# Fitting a nanobody to the strands and loops of a cupin domain

A protein surface that mixes exposed backbone, aromatic rings and charged groups poses an awkward chemical problem. A binder must cover the greasy parts closely while replacing the hydrogen bonds that polar groups give up when water leaves. Here that surface belonged to a cupin type-2 domain-containing protein from the Terrabacteria group, and the binder was a 113-residue nanobody.

Target sequence, possibly one domain of the protein: MGYFVSKNNVKGTQKEGHISYPMLDANNGCKAGFCSGITFYTCTEYSPPGRHDDQEGFIVMEGKGWAKVDNEEFRLKPDVCFVAPAGITHSIKRDPDSEYVKVCWFHGAI

Starting nanobody: QVQLQESGGGLVQPGGSLRLSCAASGTIISKNYMGWYRQAPGKERELVASILSLGIAGYAESVEGRFTISRDNVKNTLYLQMNSLKPEDTAMYYCRDFSKKSWGQGTQVTVSS

A model of the two together, with the target as the first chain:
Amino acid sequence: MGYFVSKNNVKGTQKEGHISYPMLDANNGCKAGFCSGITFYTCTEYSPPGRHDDQEGFIVMEGKGWAKVDNEEFRLKPDVCFVAPAGITHSIKRDPDSEYVKVCWFHGAI
Amino acid sequence: QVQLQESGGGLVQPGGSLRLSCAASGTIISKNYMGWYRQAPGKERELVASILSLGIAGYAESVEGRFTISRDNVKNTLYLQMNSLKPEDTAMYYCRDFSKKSWGQGTQVTVSS
């Protein structure tokens, strides 16, 4: 619907260990694989790692948890930003006392 | 002591609708991560819908657009509205309180002509 979209107008898709809201894509004029959305990670253990042919960036919006990118583990909290480069695996989990880790994600074109 | 009691299952024709209820005691559903699982014969339980404490809901792709999870905080009851039912939806449906790690006993849904 033009240049913007609200999460409230997108349906959440339940995946293994997370609820995902794909938001910006080609329907908004995005080109060359550029897209972005919001995901709520609800698992306390790393789920099977994700891997993409493009690069994916993440900004933590809410919650506390951990990410693993390749073999490196690091702390997640609001305002942490990280990248999963093309072909590199990533996983996210929440702390037991954080109902979720909410992230904005975006895929970078080449 | 947490208790979750499902109801509303039954036999229905394809294309029909059912509303499942999960009455809760010993927990406050509005504060908890809640969900509905189903288990068909010979298959593992699968999460079909969930709702976070702030009302953020997610749906498995197989039920998206047909099922709606909701709750009534006054009655402390979780719901699953199931529309456009298919034979593939035949299963035992379970209420799950993820925050308390509790299960209900299940209610059977059978979709057949």

All structures and binding effects described here were computed, not measured. Residues are numbered sequentially along each chain, not by an antibody scheme. Each mutant was made from, and compared with, the best design so far, called the baseline.

## I28T

Binder I28, in CDR1, had no persistent contact with the target. Introduced into the baseline, I28T produced essentially no net change in predicted binding. Threonine found no partner either, which probably explained the indifference to polarity here. The substitution was not kept.

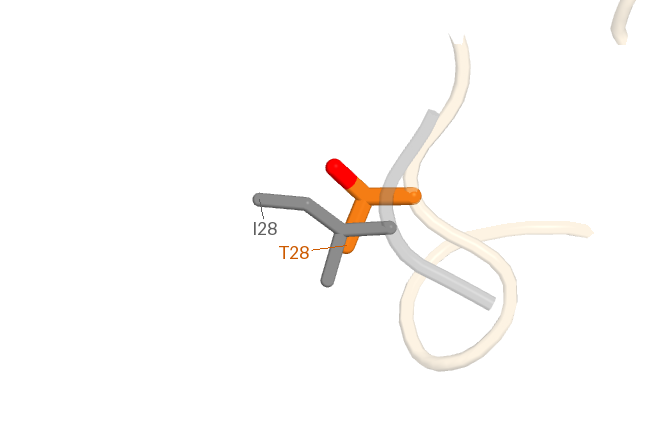
I28T, with the old side chain gray and the new one orange; target residues, blue in the close-ups, were too distant to draw here. The close-ups each come from a single predicted structure, whose polar contacts are dashed; the text follows the consensus of the predictions, so the two can differ.

## S50V

Binder S50, in CDR2, hydrogen-bonded to target Q14. The complex bearing S50V was predicted to be looser than the baseline complex. No reliable binding mode emerged, but valine has no hydroxyl, so a lost hydrogen bond, added bulk or both may have been responsible. Serine stayed.

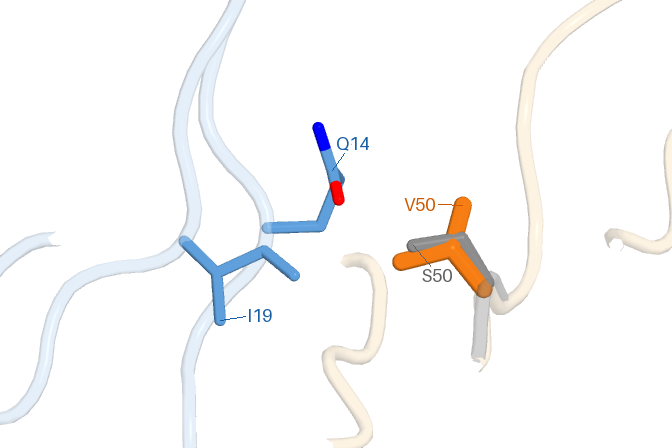
S50V beside target Q14 and I19.

## S50T

S50T added a methyl group to the same serine while retaining a hydroxyl near target Q14. Computed against the baseline, the outcome was negative for binding. This mutant could not be placed with confidence either. Since threonine and valine both branch at the β-carbon, crowding was a plausible shared cause, and serine was retained.

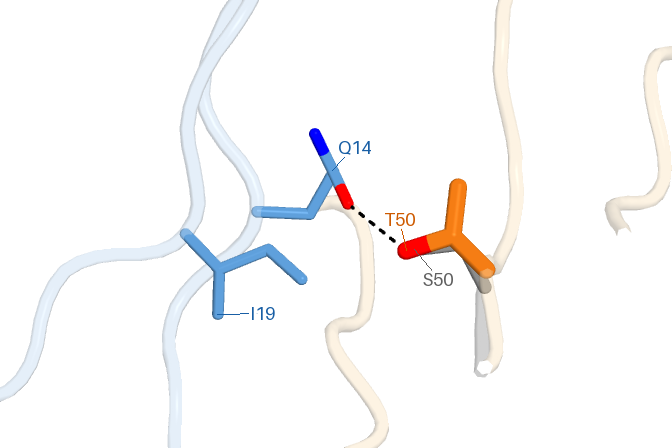
S50T beside target Q14 and I19.

## L52V and F98I

This mutant combined L52V in CDR2 with F98I in CDR3. Binder L52 lay against target I19, F40, E99 and Y100, whereas binder F98 had no lasting target contact. Together, the substitutions weakened predicted affinity and were dropped. The binding geometry was uncertain. Valine may have been too short to span leucine's patch, but an indirect effect of F98I could not be excluded.

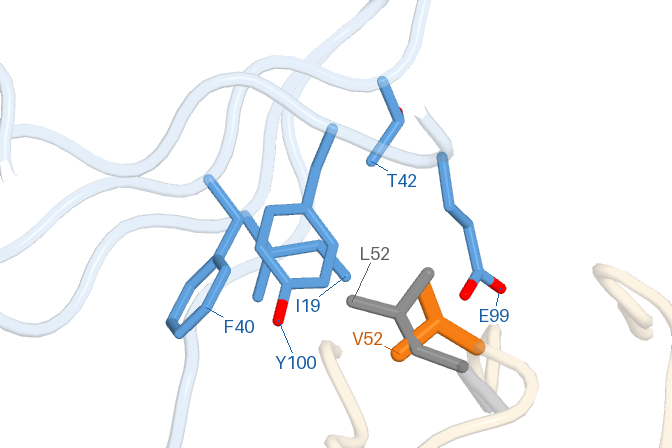
L52V among target I19, F40, T42, E99 and Y100.

## Y59T

Binder Y59, in CDR2, formed backbone-to-backbone hydrogen bonds with target G12 and Q14. With Y59T in place, the nanobody was expected to bind better, and this mutant became the baseline.

Threonine kept the same backbone pairing, while the salt bridge from binder E64 to target K11 disappeared, so the contacts did not explain the gain. One possibility was that threonine, which favors extended backbone conformations, supported the strand-like pairing.

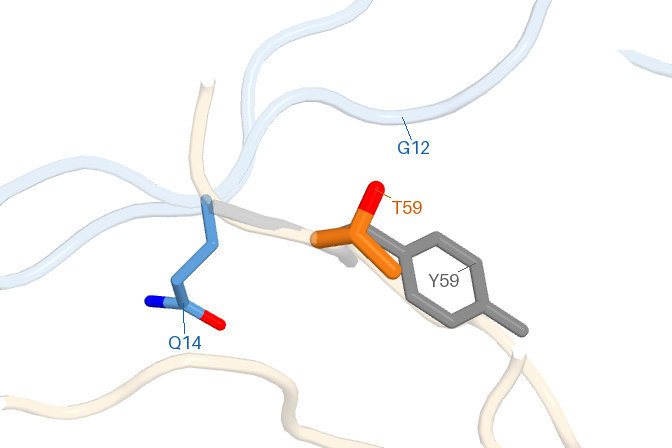
Y59T alongside target G12 and Q14.

## L52Y

L52Y put a phenol ring where binder leucine had nestled among target I19, F40, E99 and Y100. Predicted binding worsened sharply, and leucine stayed. No trustworthy arrangement of the complex was found. The larger, more rigid side chain probably did not fit the space available.

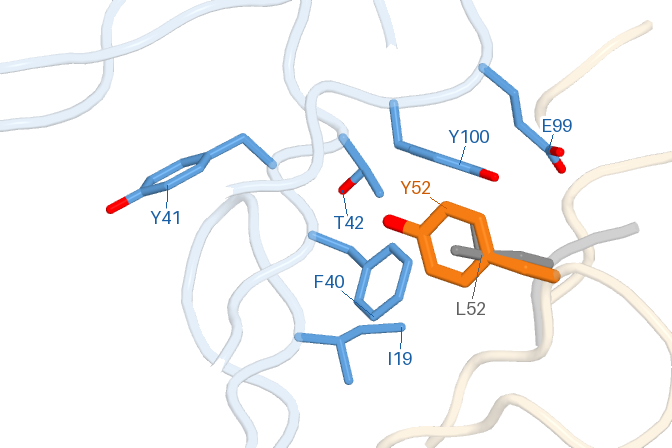
L52Y laid onto the earlier design's pose, with target I19, F40, Y41, T42, E99 and Y100.

## A57T and G58P

A57T and G58P changed neighboring CDR2 residues. Binder A57 made a backbone hydrogen bond to target Y21, and binder G58 only grazed target G12, T13, Q14 and I19. Introduced together, they produced a gain in predicted binding, and both were carried forward.

P58 now rested against target Q14 and I19, while T57 held no steady contact. Elsewhere, binder L54 met target Y100 and binder E64 met target K11, although binder L52 left target F40. Proline may have filled a gap and stiffened the backbone, but neither substitution was tested alone, so the credit belonged to the pair.

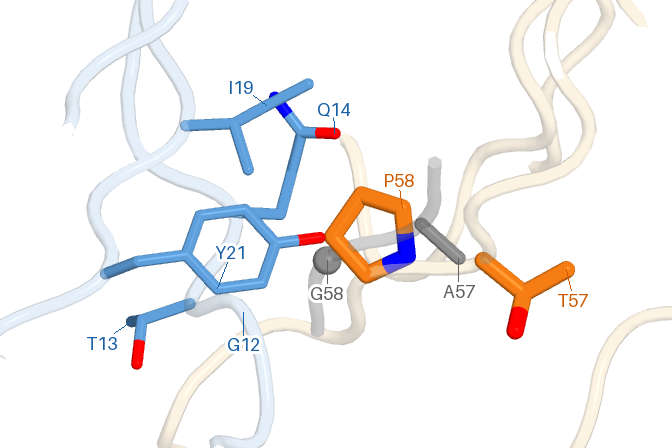
G58P and A57T with target G12, T13, Q14, I19 and Y21.

## L54I

Binder L54, in CDR2, leaned on target Y100. The modelled complex bearing L54I was likely tighter than the baseline complex. Isoleucine reached target F40 as well as Y100. The two side chains are isomers, so the benefit probably came from shape, with the relocated branch fitting the aromatic patch better. L54I joined A57T, G58P and Y59T in the baseline.

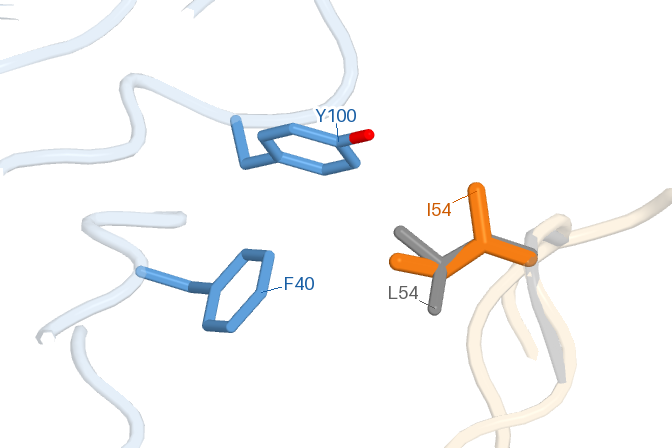
L54I with target F40 and Y100.

## I56V

Binder I56, also in CDR2, sat against target Y21 and F40, and I56V shortened it by one carbon. The computed outcome was negative for binding. Valine merely brushed target K7 and Y21, while binder L52 traded contact with target E99 for F40. The extra carbon was apparently needed to reach the rings, and isoleucine stayed.

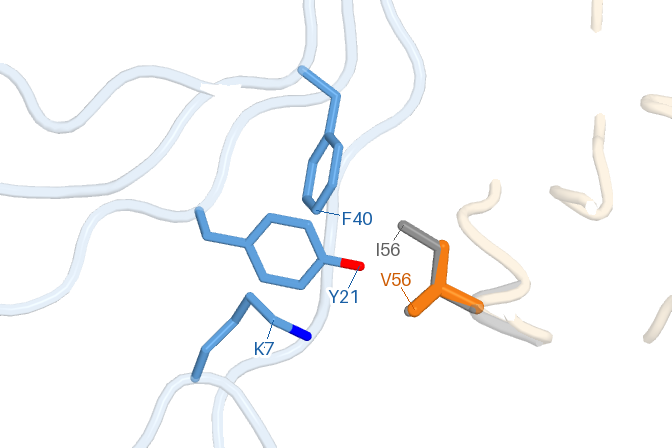
I56V with target K7, Y21 and F40.

## I56V and T59Y

Here I56V was paired with the reversion T59Y. In the baseline, I56 covered target Y21 and F40, and T59 paired with the backbone of target G12 and Q14. The combination greatly weakened predicted affinity and was discarded.

V56 again only skimmed target K7 and Y21. Y59 kept its backbone bond to target Q14, but both it and binder P58 lost hold of target G12. The drop exceeded that for I56V alone, suggesting that tyrosine carried its own cost.

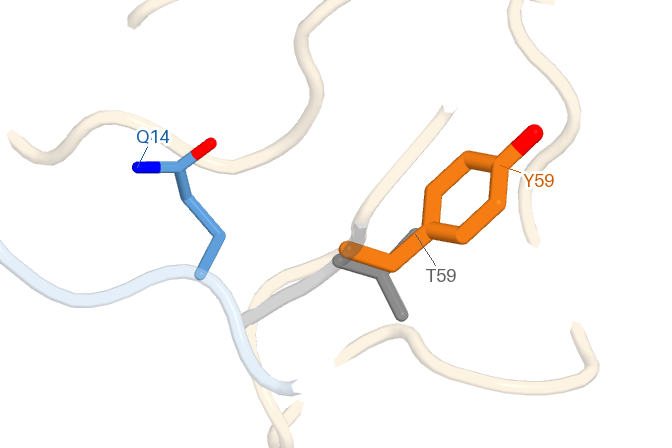
T59Y in the double mutant, with target Q14.

## Y33R and I56W

Y33R replaced a CDR1 tyrosine that, in this baseline, hydrogen-bonded to target T42 and lay against T42 and E99. I56W enlarged the residue facing target Y21 and F40. With both in place, the nanobody was expected to bind far worse, and neither was kept.

The mutant had no dependable docked position. Tryptophan may have been too bulky, or arginine a poor replacement for the ring despite the nearby acidic side chain; the effects could not be separated.

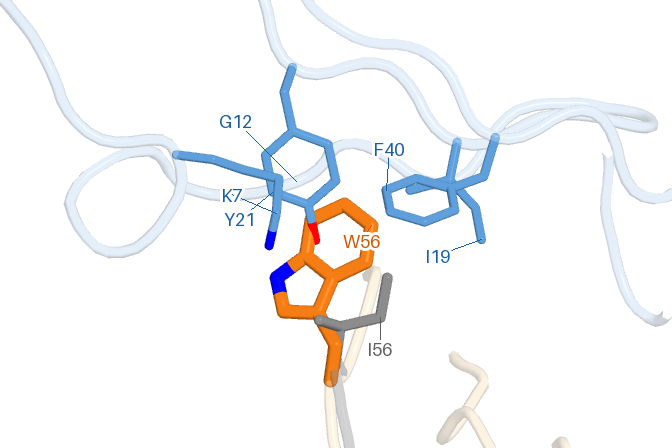
I56W laid onto the earlier design's pose, with target K7, G12, I19, Y21 and F40.

## T59Y

T59Y alone restored tyrosine at the binder position that paired with target G12 and Q14. Predicted binding worsened, so threonine stayed. Of those backbone partners only Q14 remained, and binder P58 and L52 lost contact with target G12 and E99, respectively.

Tyrosine had bonded to target G12 in the starting design, so it did not inherently prevent that pairing. Still, threonine was favored in both backgrounds, suggesting that a side chain can matter even where the backbone makes the bonds.

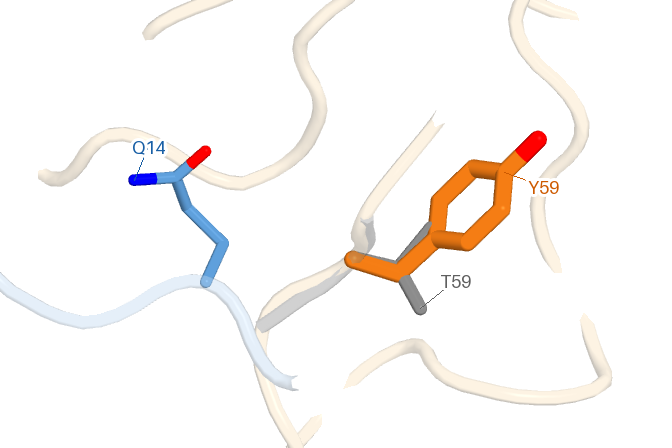
T59Y with target Q14.

## I56S

I56S put a small polar residue where binder isoleucine met target Y21 and F40. Introduced into the baseline, it produced a loss in predicted binding and was rejected. Serine scarcely reached target K7 and Y21. Binder L52 also parted from target E99 and Y100, and binder I54 from Y100, suggesting that I56 helped to seat the neighboring stretch of CDR2.

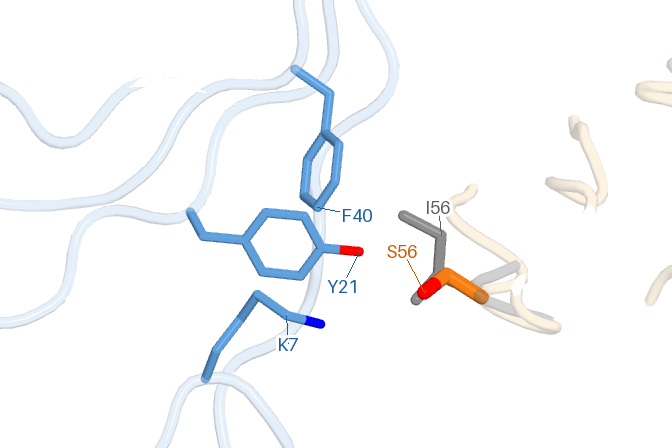
I56S with target K7, Y21 and F40.

## I54M and P58W

Binder I54 contacted target F40 and Y100, while binder P58 fitted against target G12, Q14 and I19. The complex bearing I54M and P58W was predicted to be much looser, and the baseline stood. No convincing pose was available to explain why. Tryptophan may have crowded the adjacent backbone pairing, though flexible methionine could also have contributed.

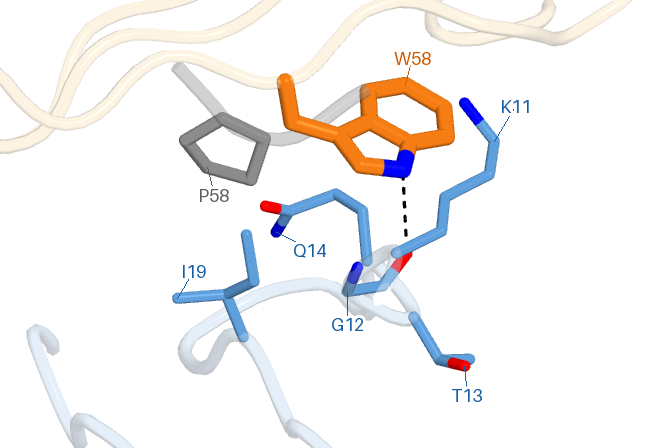
P58W with target K11, G12, T13, Q14 and I19.

## Y33M and I56L

Y33M removed the binder ring that touched target T42 and E99, along with its hydroxyl. I56L moved the branch of the side chain facing target Y21 and F40. Computed against the baseline, the pair was negative for binding and was not adopted.

Methionine preserved the packing but not the hydrogen bond to target T42, and leucine held target F40 but not Y21. Binder I54 and P58 also lost target F40 and G12, respectively. Either substitution could have accounted for the decline.

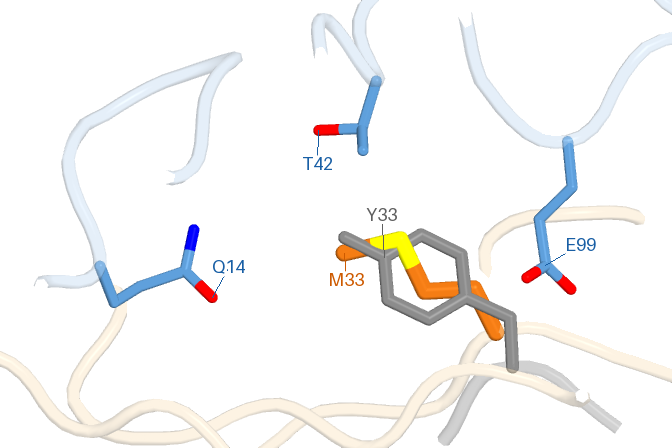
Y33M with target Q14, T42 and E99.

## I54G

I54G deleted the binder side chain lying against target F40 and Y100. It weakened predicted affinity severely, and isoleucine was retained. Glycine made no stable target contact, and binder P58 slipped from target G12. Uncovering the aromatic patch and loosening the loop probably both contributed.

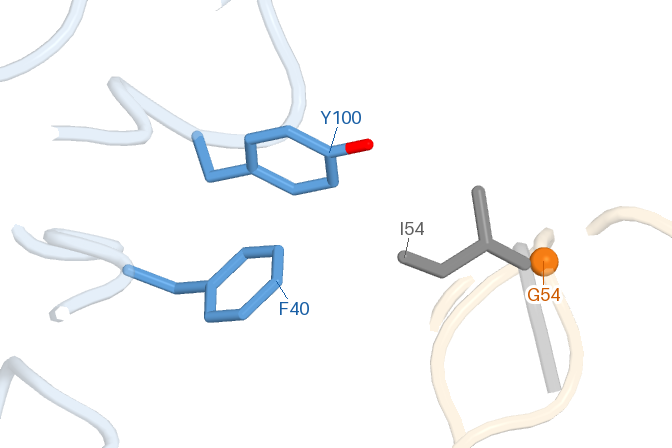
I54G with target F40 and Y100.

## The resulting design

The best design carried L54I, A57T, G58P and Y59T, all in CDR2. It was predicted to bind far better than the starting nanobody, although confidence in its modelled interface was only moderate.

Final nanobody: QVQLQESGGGLVQPGGSLRLSCAASGTIISKNYMGWYRQAPGKERELVASILSIGITPTAESVEGRFTISRDNVKNTLYLQMNSLKPEDTAMYYCRDFSKKSWGQGTQVTVSS

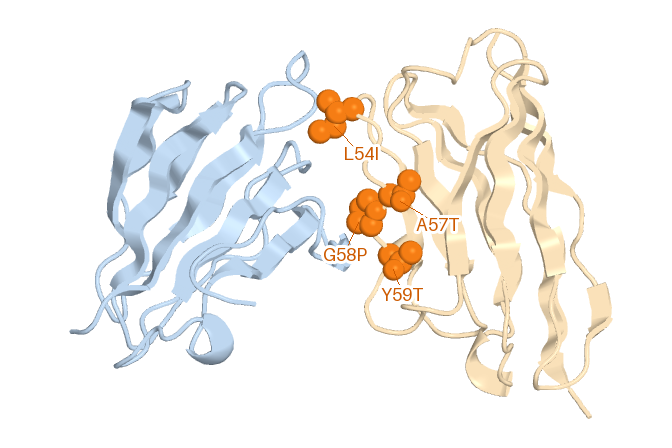
The whole final complex, with the target pale blue, the binder pale orange and side chains that differ from the start as orange spheres.

## What this target wants from a binder

The predictions favored medium-sized aliphatic side chains across the target's hydrophobic patch: binder L52 against I19 and Y100, I54 against F40 and Y100, and I56 against Y21 and F40. Next to these, they favored binder T57 and P58 as a pair, followed by T59 bonding through its backbone to target G12 and Q14.

Hydroxyl-bearing binder residues supplied the other polar contacts, with S50 bonding to target Q14, Y33 to target T42 and S53 to target E99. Support for the last two was thinner, because Y33 was never changed alone and S53 was never changed.

On the binder, the predictions argued against β-branching at 50, tyrosine at 52 or 59, and smaller side chains at 54 or 56. Tryptophan at 56 or 58 was also disfavored, though it was tested only in double mutants. Overall, they favored closely fitting hydrophobic side chains over bulkier ones, with the backbone pairing left intact.